Biochemist: Arg110 catches my eye on this target, a class II aldolase/adducin N-terminal domain-containing protein from bacteria: a positive charge beside an exposed strand and several loops. What does a 93-residue minibinder need here? The sequences first.
Target: MVEREGVIKFQLEYEPGPPLAVEELRELNAWRRILFLLQLIGQDPHRYDGFGFGNLSRRLPPLDAPEKRRPFVISGTQTGALPELGPEHYTVVSGCDSGRNRVEASGPVRPSSEALTHGILYDLDGGLQVVMHVHSPPLWRHAGALGIPMTAAAVPYGTPEMAAEVRRLFGTADFSAGPVFAMGGHEDGVVAFGHSAEEAGTALLRQLARALALDR
Starting binder: RNERRFRRLVEAMEEFAEENGMEITVDGNDITFVFEDDPSGDPAYELFWDSEDGVLMINRNADTDEAEELFEELIRELQEAWDEILEEEAEEQ

Computed backbone of the complex, before any changes:
């Protein structure tokens, strides 16, 4: 288990609230269903000590919001085992400050415990619209051969240090293979991102196919 | 395993509350602390156990110096309990 940091992920200011309309979630949720069917998002008693894995998000207006205040909708806690999600399983993050390890959210469910990583990416590039965090042994194992950039193994996931490491990666790495990176300090962790769900999702699937071919 | 981990964390929280003049309420995965002498009865701390990921999400609502100092102490004690749990589990392998 590479996550040996403390039991406290981040400070969460959470207010219960209504779900978003299904129309606002339809495309993102369709991609979540695909990722679940492919076992990139899920929960399995024989994997990762039975912990759930994977989450995805979409940026919300205002698109010109400053760093740390860029709203996004994200899949909530307690959703990994569900084959299909409804609007009640998504929540809005309105504030995400990785430097203070703090998240502000409102919705029918608490955000994924991994929401800070999504916020880091939206802070890094205000034009990003979708982030998909998945677990994939073949992608993670073959990242080097596939030209997929990887964060340093010593940098723990979900920490302020991860924010600096992702910034370093985006400033130095070659993303010619697509908008996908792997997390060296987070077993099997892979992140796809994009200006649309289609961009992030297809990049991820393309690389998965290449990774599976290498497992031959 | 997560149920065992959560029970151990709750025991640490209950002891902390008793030692520091607080009432603790555990309702499923939701945990609140209220100062016994606070006439408002408002939660000073709110915690949520994410059973899917095996972690706590935590917020301090109270802004007094006492509440902040105790919050930092609570965090330290929970981290210590967590470290003990992980050491015990590693020895069981």
């Amino acid at each position: 288990m590479v996550e040996r940091e403390g039991v406290i992920k981040f400070q969460l200011e959470y207010e219960p609230g209504p779900p978003l309309a299904v129309e606002e979630l339809r495309e993102l949720n369709a991609w979540r269903r695909i990722l679940f069917l492919l076992q990139l998002i899920g929960q399995d008693p024989h994997r990762y000590d039975g912990f759930g894995f994977g989450n995805l998000s979409r940026r919300l207006p205002p698109l010109d919001a400053p760093e740390k205040r860029r709203p996004f909708v994200i899949s909530g806690t307690q959703t990994g085992a569900l084959p299909e999600l409804g609007p009640e399983h998504y929540t809005v993050v309105s504030g995400c400050d990785s430097g203070r390890n703090r998240v502000e959210a409102s919705g029918p469910v608490r955000p994924s415990s991994e929401a800070l990583t999504h916020g880091i990416l939206y802070d890094l590039d205000g034009g990003l619209q979708v982030v998909m965090h998945v677990h994939s042994p073949p992608l993670w194992r073959h990242a080097g051969a596939l030209g997929i950039p990887m964060t340093a193994a010593a940098v723990p996931y979900g920490t302020p240090e991860m924010a600096a490491e992702v910034r370093r990666l985006f400033g130095t790495a070659d993303f010619s293979a697509g908008p996908v990176f792997a997390m060296g300090g987070h077993e099997d962790g892979v992140v796809a991102f994009g200006h649309s769900a289609e961009e992030a999702g297809t990049a991820l699937l393309r690389q998965l196919a290449r990774a599976l071919a290498l497992d031959r | 395993r997560n149920e065992r981990r959560f029970r151990r964390l709750v025991e640490a929280m209950e002891e902390f509350a008793e030692e520091n003049g607080m009432e603790i309420t555990v309702d499923g995965n939701d945990i609140t602390f209220v100062f016994e002498d606070d006439p408002s009865g408002d939660p000073a701390y709110e915690l949520f156990w994410d059973s899917e990921d095996g972690v706590l999400m935590i917020n301090r609502n109270a802004d007094t110096d006492e509440a902040e100092e105790l919050f930092e102490e609570l965090i330290r004690e929970l981290q210590e309990a967590w470290d003990e749990i992980l050491e015990e589990e590693a020895e069981e392998q």

Structural biologist: One caution: every structure and every outcome we discuss is a model's prediction, not a laboratory measurement. In the starting model, binder Asp30 forms a salt bridge with target Arg110, and binder Phe48 packs against Arg110 and Thr77. Binder strand 55–59 pairs with target residues 7–12, and a helix near binder residues 79–82 covers target Gly6 and Val7.

Biochemist: The first trial has two mutations: leucine in place of Asn61, a loop residue without steady target contact, and glutamate in place of Gln79. Gln79 sits on the second helix, packs on target Gly6 and hydrogen-bonds to the backbone of Val7. If these were the only differences from the baseline, would binding remain the same?

Structural biologist: No, it is predicted to increase, by a large margin, so both mutations carry forward. Glu79 now reaches Gly6, Val7 and Ile8, with hydrogen bonds to the backbone of the last two. That fuller contact may help, but Leu61 still touches nothing steadily, and the trial can't separate the two.

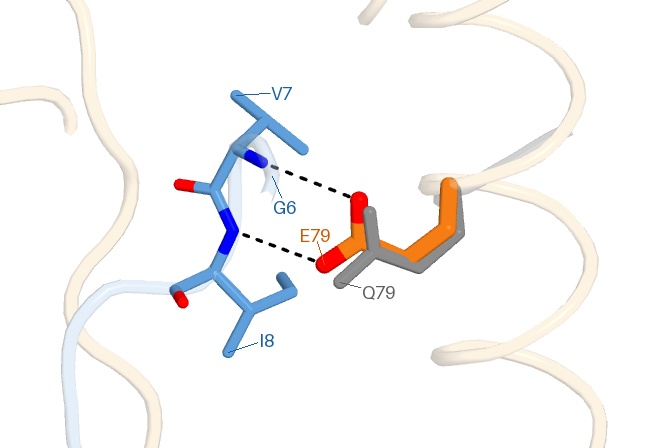
Close-up of glutamate (orange) in place of Gln79 (gray), with target Gly6, Val7 and Ile8 in blue. These views use one predicted model apiece and draw its polar contacts as dashes; some don't hold up in repeat predictions, and the text doesn't count them.

Biochemist: Next, glutamine in place of Ala62, a loop residue with no steady target contact. Would the variant lose its grip on the target?

Structural biologist: No, its predicted grip stays about the same, and so does the baseline. Gln62 finds no steady contact either, which probably explains the indifference.

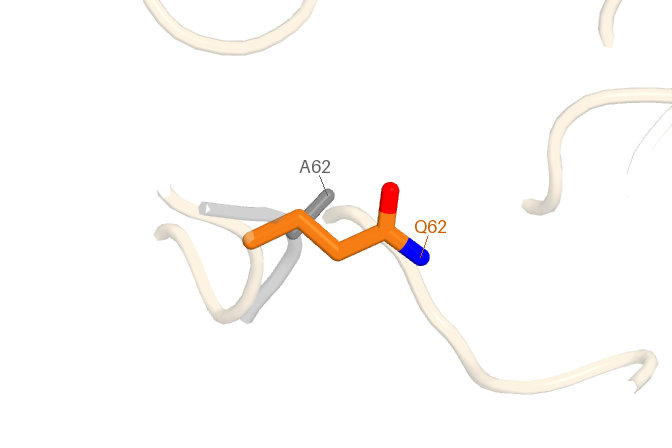
Close-up of glutamine in place of Ala62, with no target residue near enough to be drawn.

Biochemist: Now arginine in place of Asn2, on the first helix, where the asparagine only grazes target Phe51. I need a binder at least as good as the baseline. Does this clear the bar?

Structural biologist: Yes, it is predicted to match it, without displacing it. Arg2 packs on Gly50 and Phe51 and hydrogen-bonds to the backbone of Gly50. The contacts alone don't say why that brings no gain.

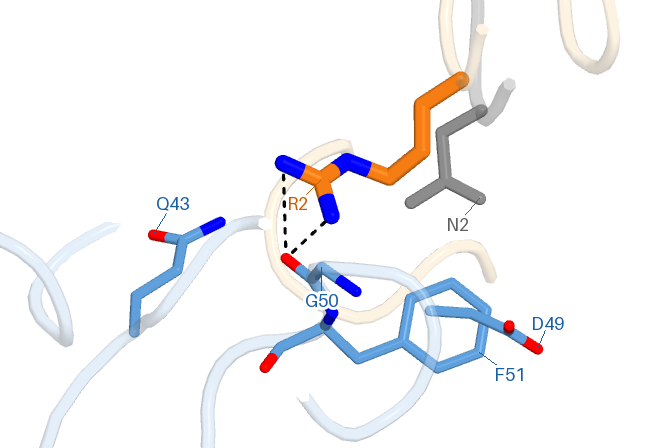
Close-up of arginine in place of Asn2, with target Gln43, Asp49, Gly50 and Phe51.

Biochemist: Two mutations together: glutamine in place of Asn2, with its light touch on Phe51, and leucine in place of Glu79, which holds Gly6, Val7 and Ile8. Is this variant likely to gain or lose affinity?

Structural biologist: Likely to lose it, and heavily, by the prediction; the baseline stands. Gln2 packs on Phe51, but Leu79 keeps only Ile8. Leucine can't make the side-chain hydrogen bonds glutamate made, a plausible cause, though the mutations came as a pair.

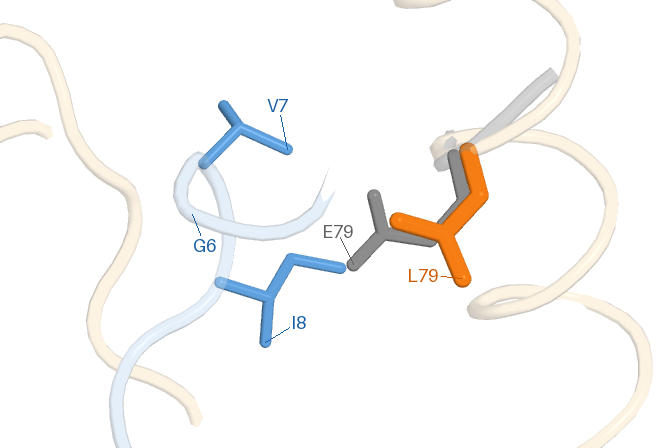
Close-up of leucine in place of Glu79, with target Gly6, Val7 and Ile8.

Biochemist: Another pair: aspartate in place of Phe48, which packs on Arg110, and tryptophan in place of Met57, a strand residue set against Phe10, Leu12 and Ser113. In which direction does binding move?

Structural biologist: Sharply downward, by the prediction, so neither is kept. The model can't place this variant reliably on the target, so there are no new contacts to interpret and no way to divide the blame.

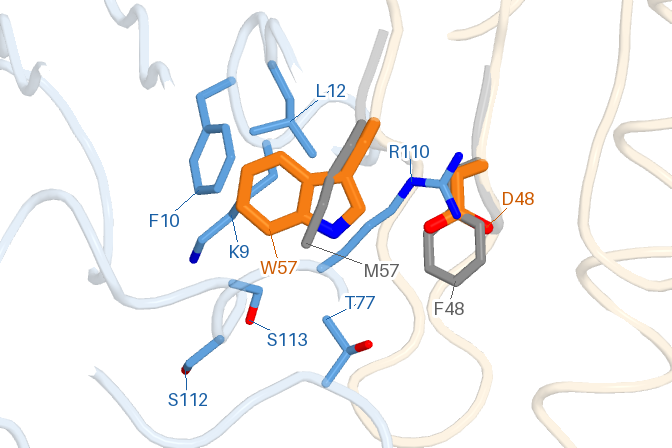
Close-up of tryptophan in place of Met57 and aspartate in place of Phe48, laid onto the earlier design's pose, with target residues including Phe10, Leu12, Thr77 and Arg110.

Biochemist: Tryptophan in place of Ile58, then. The isoleucine packs on target Ile8 and Gln11, while its backbone pairs with Phe10 and Leu12. Would the binder bind better or worse?

Structural biologist: Better, by the prediction, and Trp58 joins the baseline. The backbone pairing survives. The side chain now packs on Phe10 and Gln11 and hydrogen-bonds to the backbone of Lys9. A large aromatic that can also hydrogen-bond seems to suit this spot.

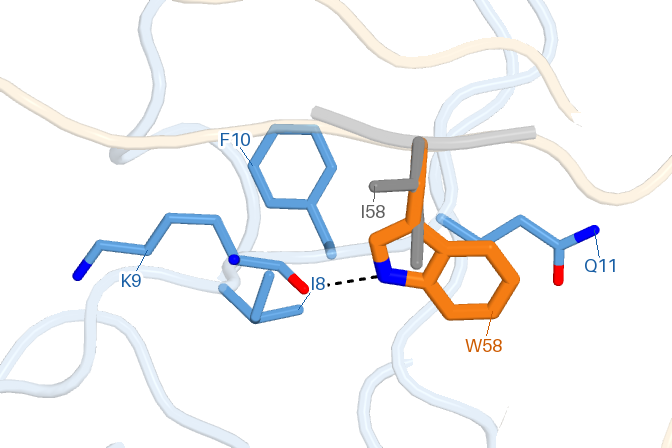
Close-up of tryptophan in place of Ile58, with target Ile8, Lys9, Phe10 and Gln11.

Biochemist: Two aromatic swaps: tyrosine in place of Trp58, and phenylalanine in place of Trp82. Trp82 is on the second helix, packing on Gly6 and Val7 and hydrogen-bonding to the backbone of Glu5. If these were the only differences from the baseline, would binding remain the same?

Structural biologist: Yes, roughly the same is predicted, so the baseline keeps both tryptophans. Tyr58 packs on Ile8, Phe10 and Gln11, but loses the hydrogen bond to Lys9; Phe82 keeps only Val7. Aromatic character may matter more than the exact ring, though opposing effects could be cancelling.

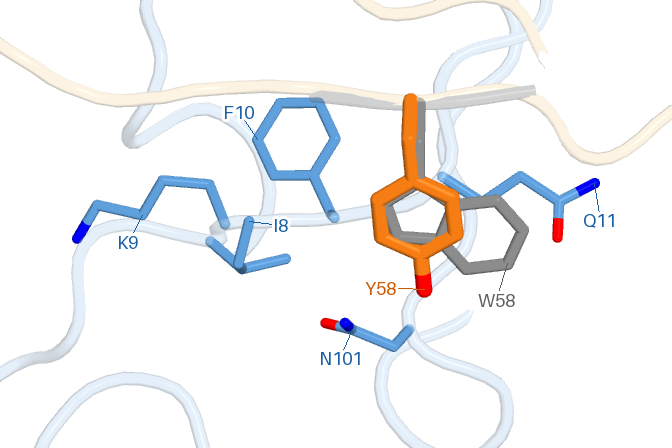
Close-up of tyrosine in place of Trp58, with target residues including Ile8, Lys9, Phe10 and Gln11.

Biochemist: Arginine in place of Asn2 again, now alongside tyrosine in place of Trp82. Would this variant lose its grip?

Structural biologist: No, its grip is predicted to tighten, and both mutations enter the baseline. Arg2 packs on Phe51. Tyr82 stays on Gly6 and Val7 but gives up the hydrogen bond to Glu5. Arg2 alone was neutral on an earlier baseline, so Tyr82 may contribute, but the pair isn't resolved.

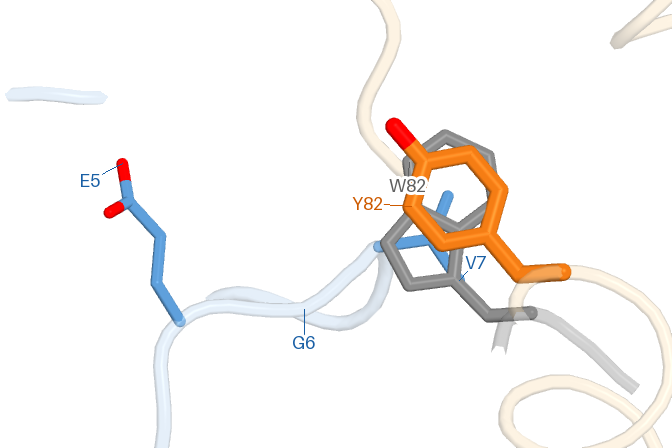
Close-up of tyrosine in place of Trp82, with target Glu5, Gly6 and Val7.

Biochemist: Arginine in place of Glu14, a helix residue without steady contact, plus methionine in place of Ser51, a loop residue hydrogen-bonded to target Gln78. Does it match the baseline at least?

Structural biologist: No, it is predicted to fall short, and the baseline holds. Arg14 touches nothing steadily, and Met51 only skims Phe51 and Gln78. Losing the serine's hydrogen bond may be the cost, but this trial alone can't assign it.

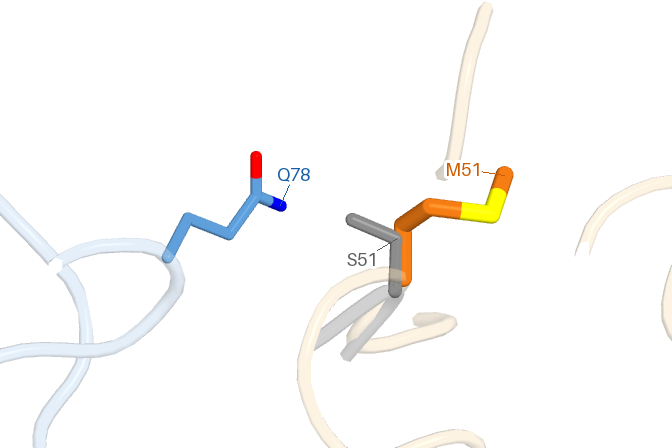
Close-up of methionine in place of Ser51, from the trial with arginine in place of Glu14, with target Gln78.

Biochemist: Then isolate it: methionine in place of Ser51 by itself, giving up that side chain's bond to Gln78. Gain or lose affinity?

Structural biologist: Likely to lose affinity, by the prediction; serine stays. Met51 packs on Phe51, and its backbone hydrogen-bonds to Gln78. Even so, the greasy side chain seems a poor trade for a small polar one.

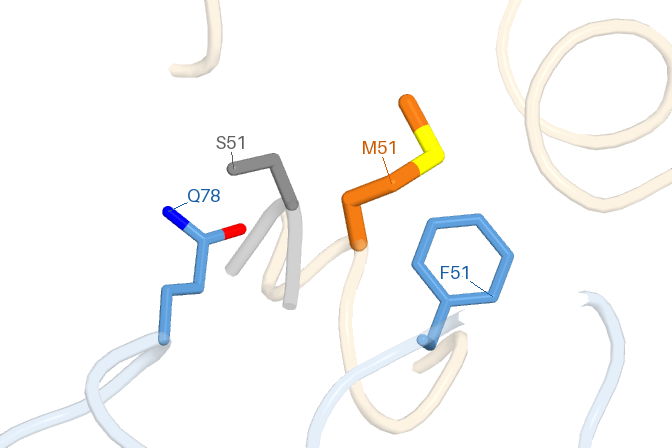
Close-up of methionine in place of Ser51 alone, with target Phe51 and Gln78.

Biochemist: The same methionine in place of Ser51, now with valine in place of Ala12, a helix residue off the interface. Which direction?

Structural biologist: Downward, by the prediction, with no change of baseline. Met51 makes the same contacts as when alone, Val12 makes none, and binder Glu52 loses its hydrogen bond to the backbone of Thr79. Met51 could account for the drop.

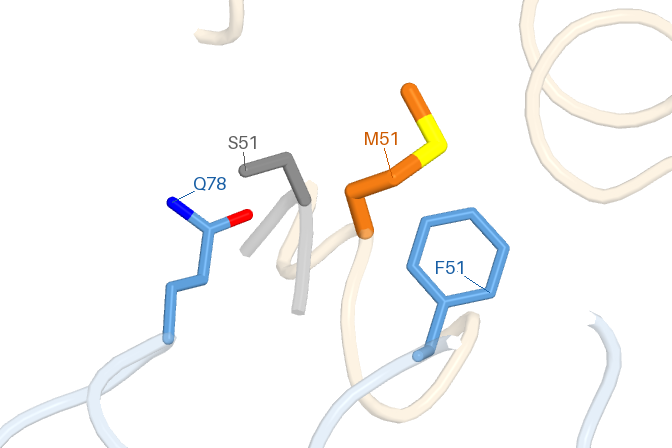
Close-up of methionine in place of Ser51, from the trial with valine in place of Ala12, with target Phe51 and Gln78.

Biochemist: Methionine in place of Ser51 with glutamate in place of Arg76, a second-helix residue that has no steady contact. Better or worse?

Structural biologist: Worse, by the prediction, so the baseline remains. Glu76 finds no partner, and Met51 makes only slight contact with Phe51 and Gln78. Again, the loss at 51 may be enough.

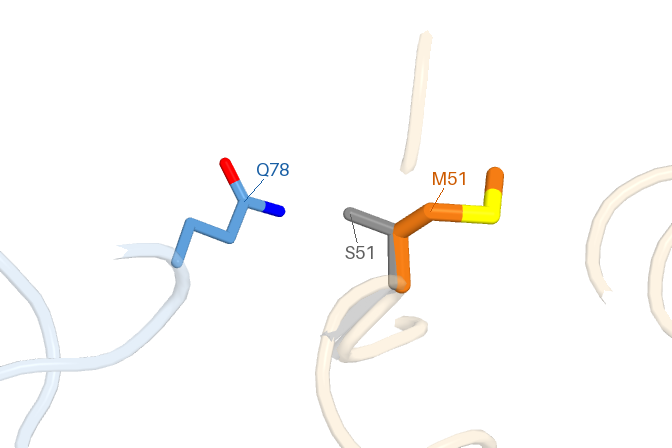
Close-up of methionine in place of Ser51, from the trial with glutamate in place of Arg76, with target Gln78.

Biochemist: Now methionine in place of Ser51 with serine in place of Arg1, which packs on target Asp49 and forms a salt bridge with it. If these were the only differences, would binding remain the same?

Structural biologist: No, a large decrease is predicted, and the baseline is unchanged. Ser1 has no steady contact, and Glu52 loses several bonds to the target's loop. Met51 alone cost less, so losing Arg1's charge pairing with Asp49 probably adds to the damage.

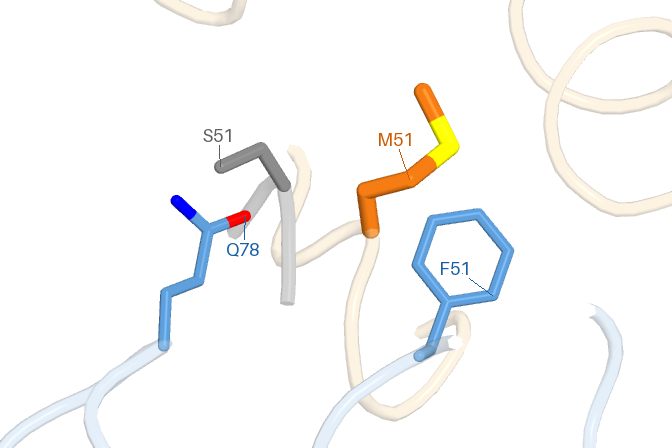
Close-up of methionine in place of Ser51, from the trial with serine in place of Arg1, with target Phe51 and Gln78.

Biochemist: Tryptophan in place of Arg60, at the strand's end, where the arginine has only a slight contact with Gln11. Would it loosen the grip?

Structural biologist: Yes, its grip is predicted to loosen, so Arg60 stays. Trp60 makes no steady contact. Phe48 loses Thr77 and Tyr82 loses Gly6, but why a change at 60 would do that isn't clear from the contacts.

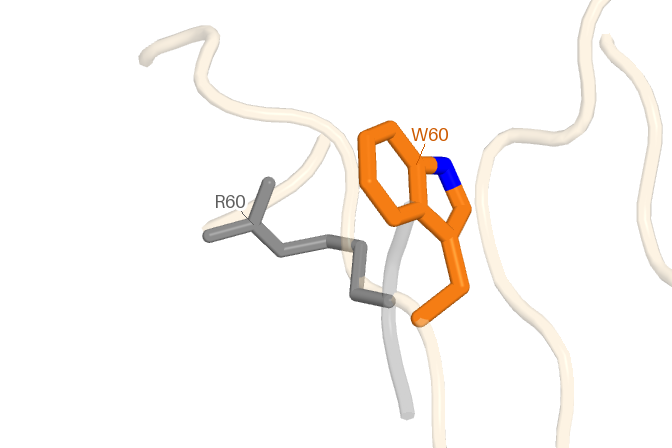
Close-up of tryptophan in place of Arg60, with no target residue near enough to be drawn.

Biochemist: Two leucines: one in place of Met57, which packs on Phe10, Leu12 and Ser113, and one in place of Tyr82, which packs on Gly6 and Val7. Is that at least as good as the baseline?

Structural biologist: No, it is predicted to fall far short, and neither is adopted. Leu57 trades Ser113 for Lys9, and Leu82 keeps Val7 but not Gly6. Losing the aromatic at 82 may hurt, but Leu57 could be equally responsible.

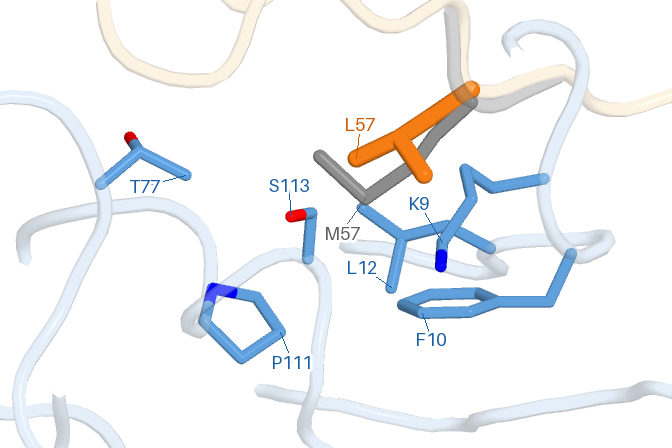
Close-up of leucine in place of Met57, with target residues including Lys9, Phe10, Leu12 and Ser113.

Biochemist: Aspartate in place of Phe48, this time alone. The phenylalanine packs on Thr77 and Arg110. Gain or lose affinity?

Structural biologist: Likely a large loss, by the prediction; Phe48 stays. Asp48 does form a salt bridge with Arg110 and packs on it, but Thr77 is lost. The new charge pairing apparently can't replace the aromatic bulk.

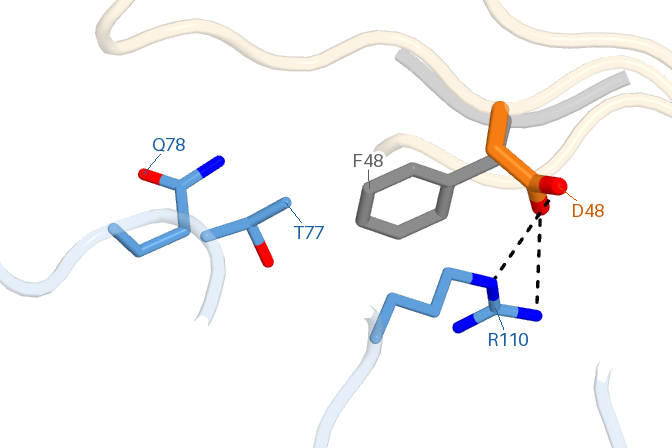
Close-up of aspartate in place of Phe48, with target Thr77, Gln78 and Arg110.

Biochemist: Alanine in place of Glu91, near the end of the second helix and without steady target contact. Which direction?

Structural biologist: No clear change is predicted, and the baseline stays put. Ala91 doesn't touch the target either, consistent with a position outside the interface.

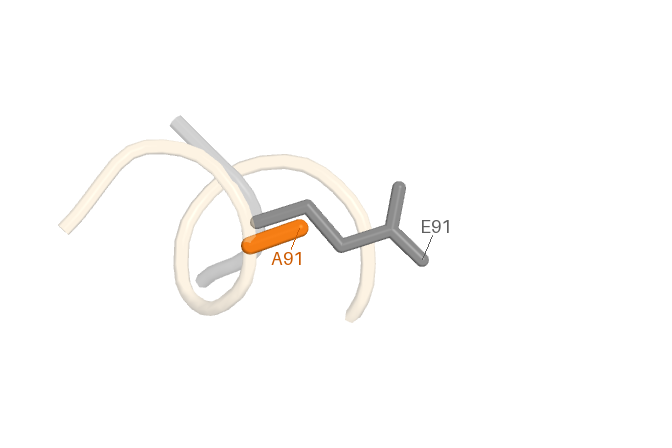
Close-up of alanine in place of Glu91, with no target residue near enough to be drawn.

Biochemist: Threonine in place of Arg2, which packs on Phe51, together with glycine in place of Phe48, on Thr77 and Arg110. Better or worse?

Structural biologist: Worse, by the prediction, so the baseline is kept. Thr2 still packs on Phe51, while Gly48 has just a faint contact with Arg110. Glycine has no side chain to fill the phenylalanine's place, a likely cause, though the mutations weren't separated.

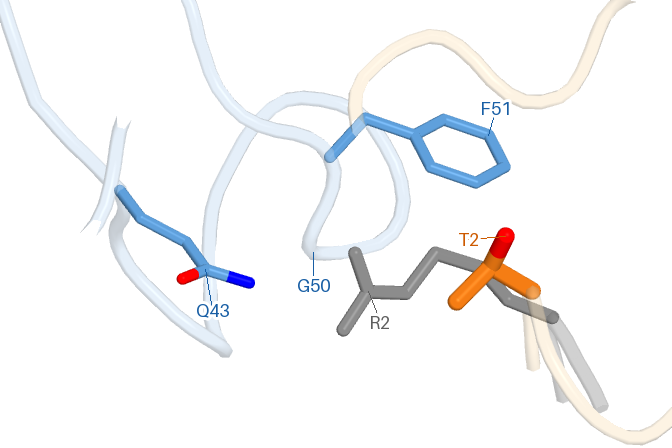
Close-up of threonine in place of Arg2, with target Gln43, Gly50 and Phe51.

Biochemist: So which design is the overall best?

Structural biologist: The one carrying Arg2, Trp58, Leu61, Glu79 and Tyr82, predicted to bind far better than the start.
Final binder: RRERRFRRLVEAMEEFAEENGMEITVDGNDITFVFEDDPSGDPAYELFWDSEDGVLMWNRLADTDEAEELFEELIRELEEAYDEILEEEAEEQ

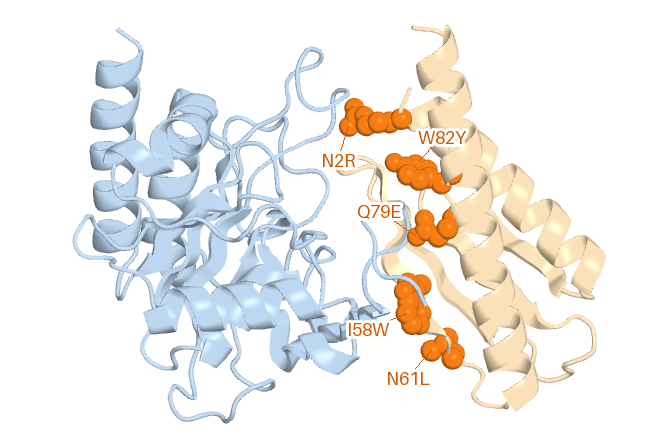
The whole final complex, target pale blue and binder pale orange, with side chains that differ from the start as orange spheres.

Biochemist: What does this target want from a binder?

Structural biologist: The predictions favor a strand pairing with target residues 7–12, with a large aromatic at binder 58: tryptophan beat isoleucine. Position 82 also seems to favor an aromatic over leucine, and 79 a glutamate that can bond to the backbone of Val7 and Ile8, though those comparisons came in pairs. Keep Phe48 against Thr77 and Arg110; aspartate failed there alone in the predictions, despite its salt bridge. Keep a small polar serine at 51, by Gln78, and avoid methionine. Arg1 is worth keeping opposite Asp49, and Met57 against Phe10 and Leu12, with less certainty because its replacements were never tested alone. Arg2 is compatible with Phe51, but its own benefit is unproven. Changes at 62 and 91, away from the target, appear to matter little; position 60 warns that a residue with little contact can still be costly to change.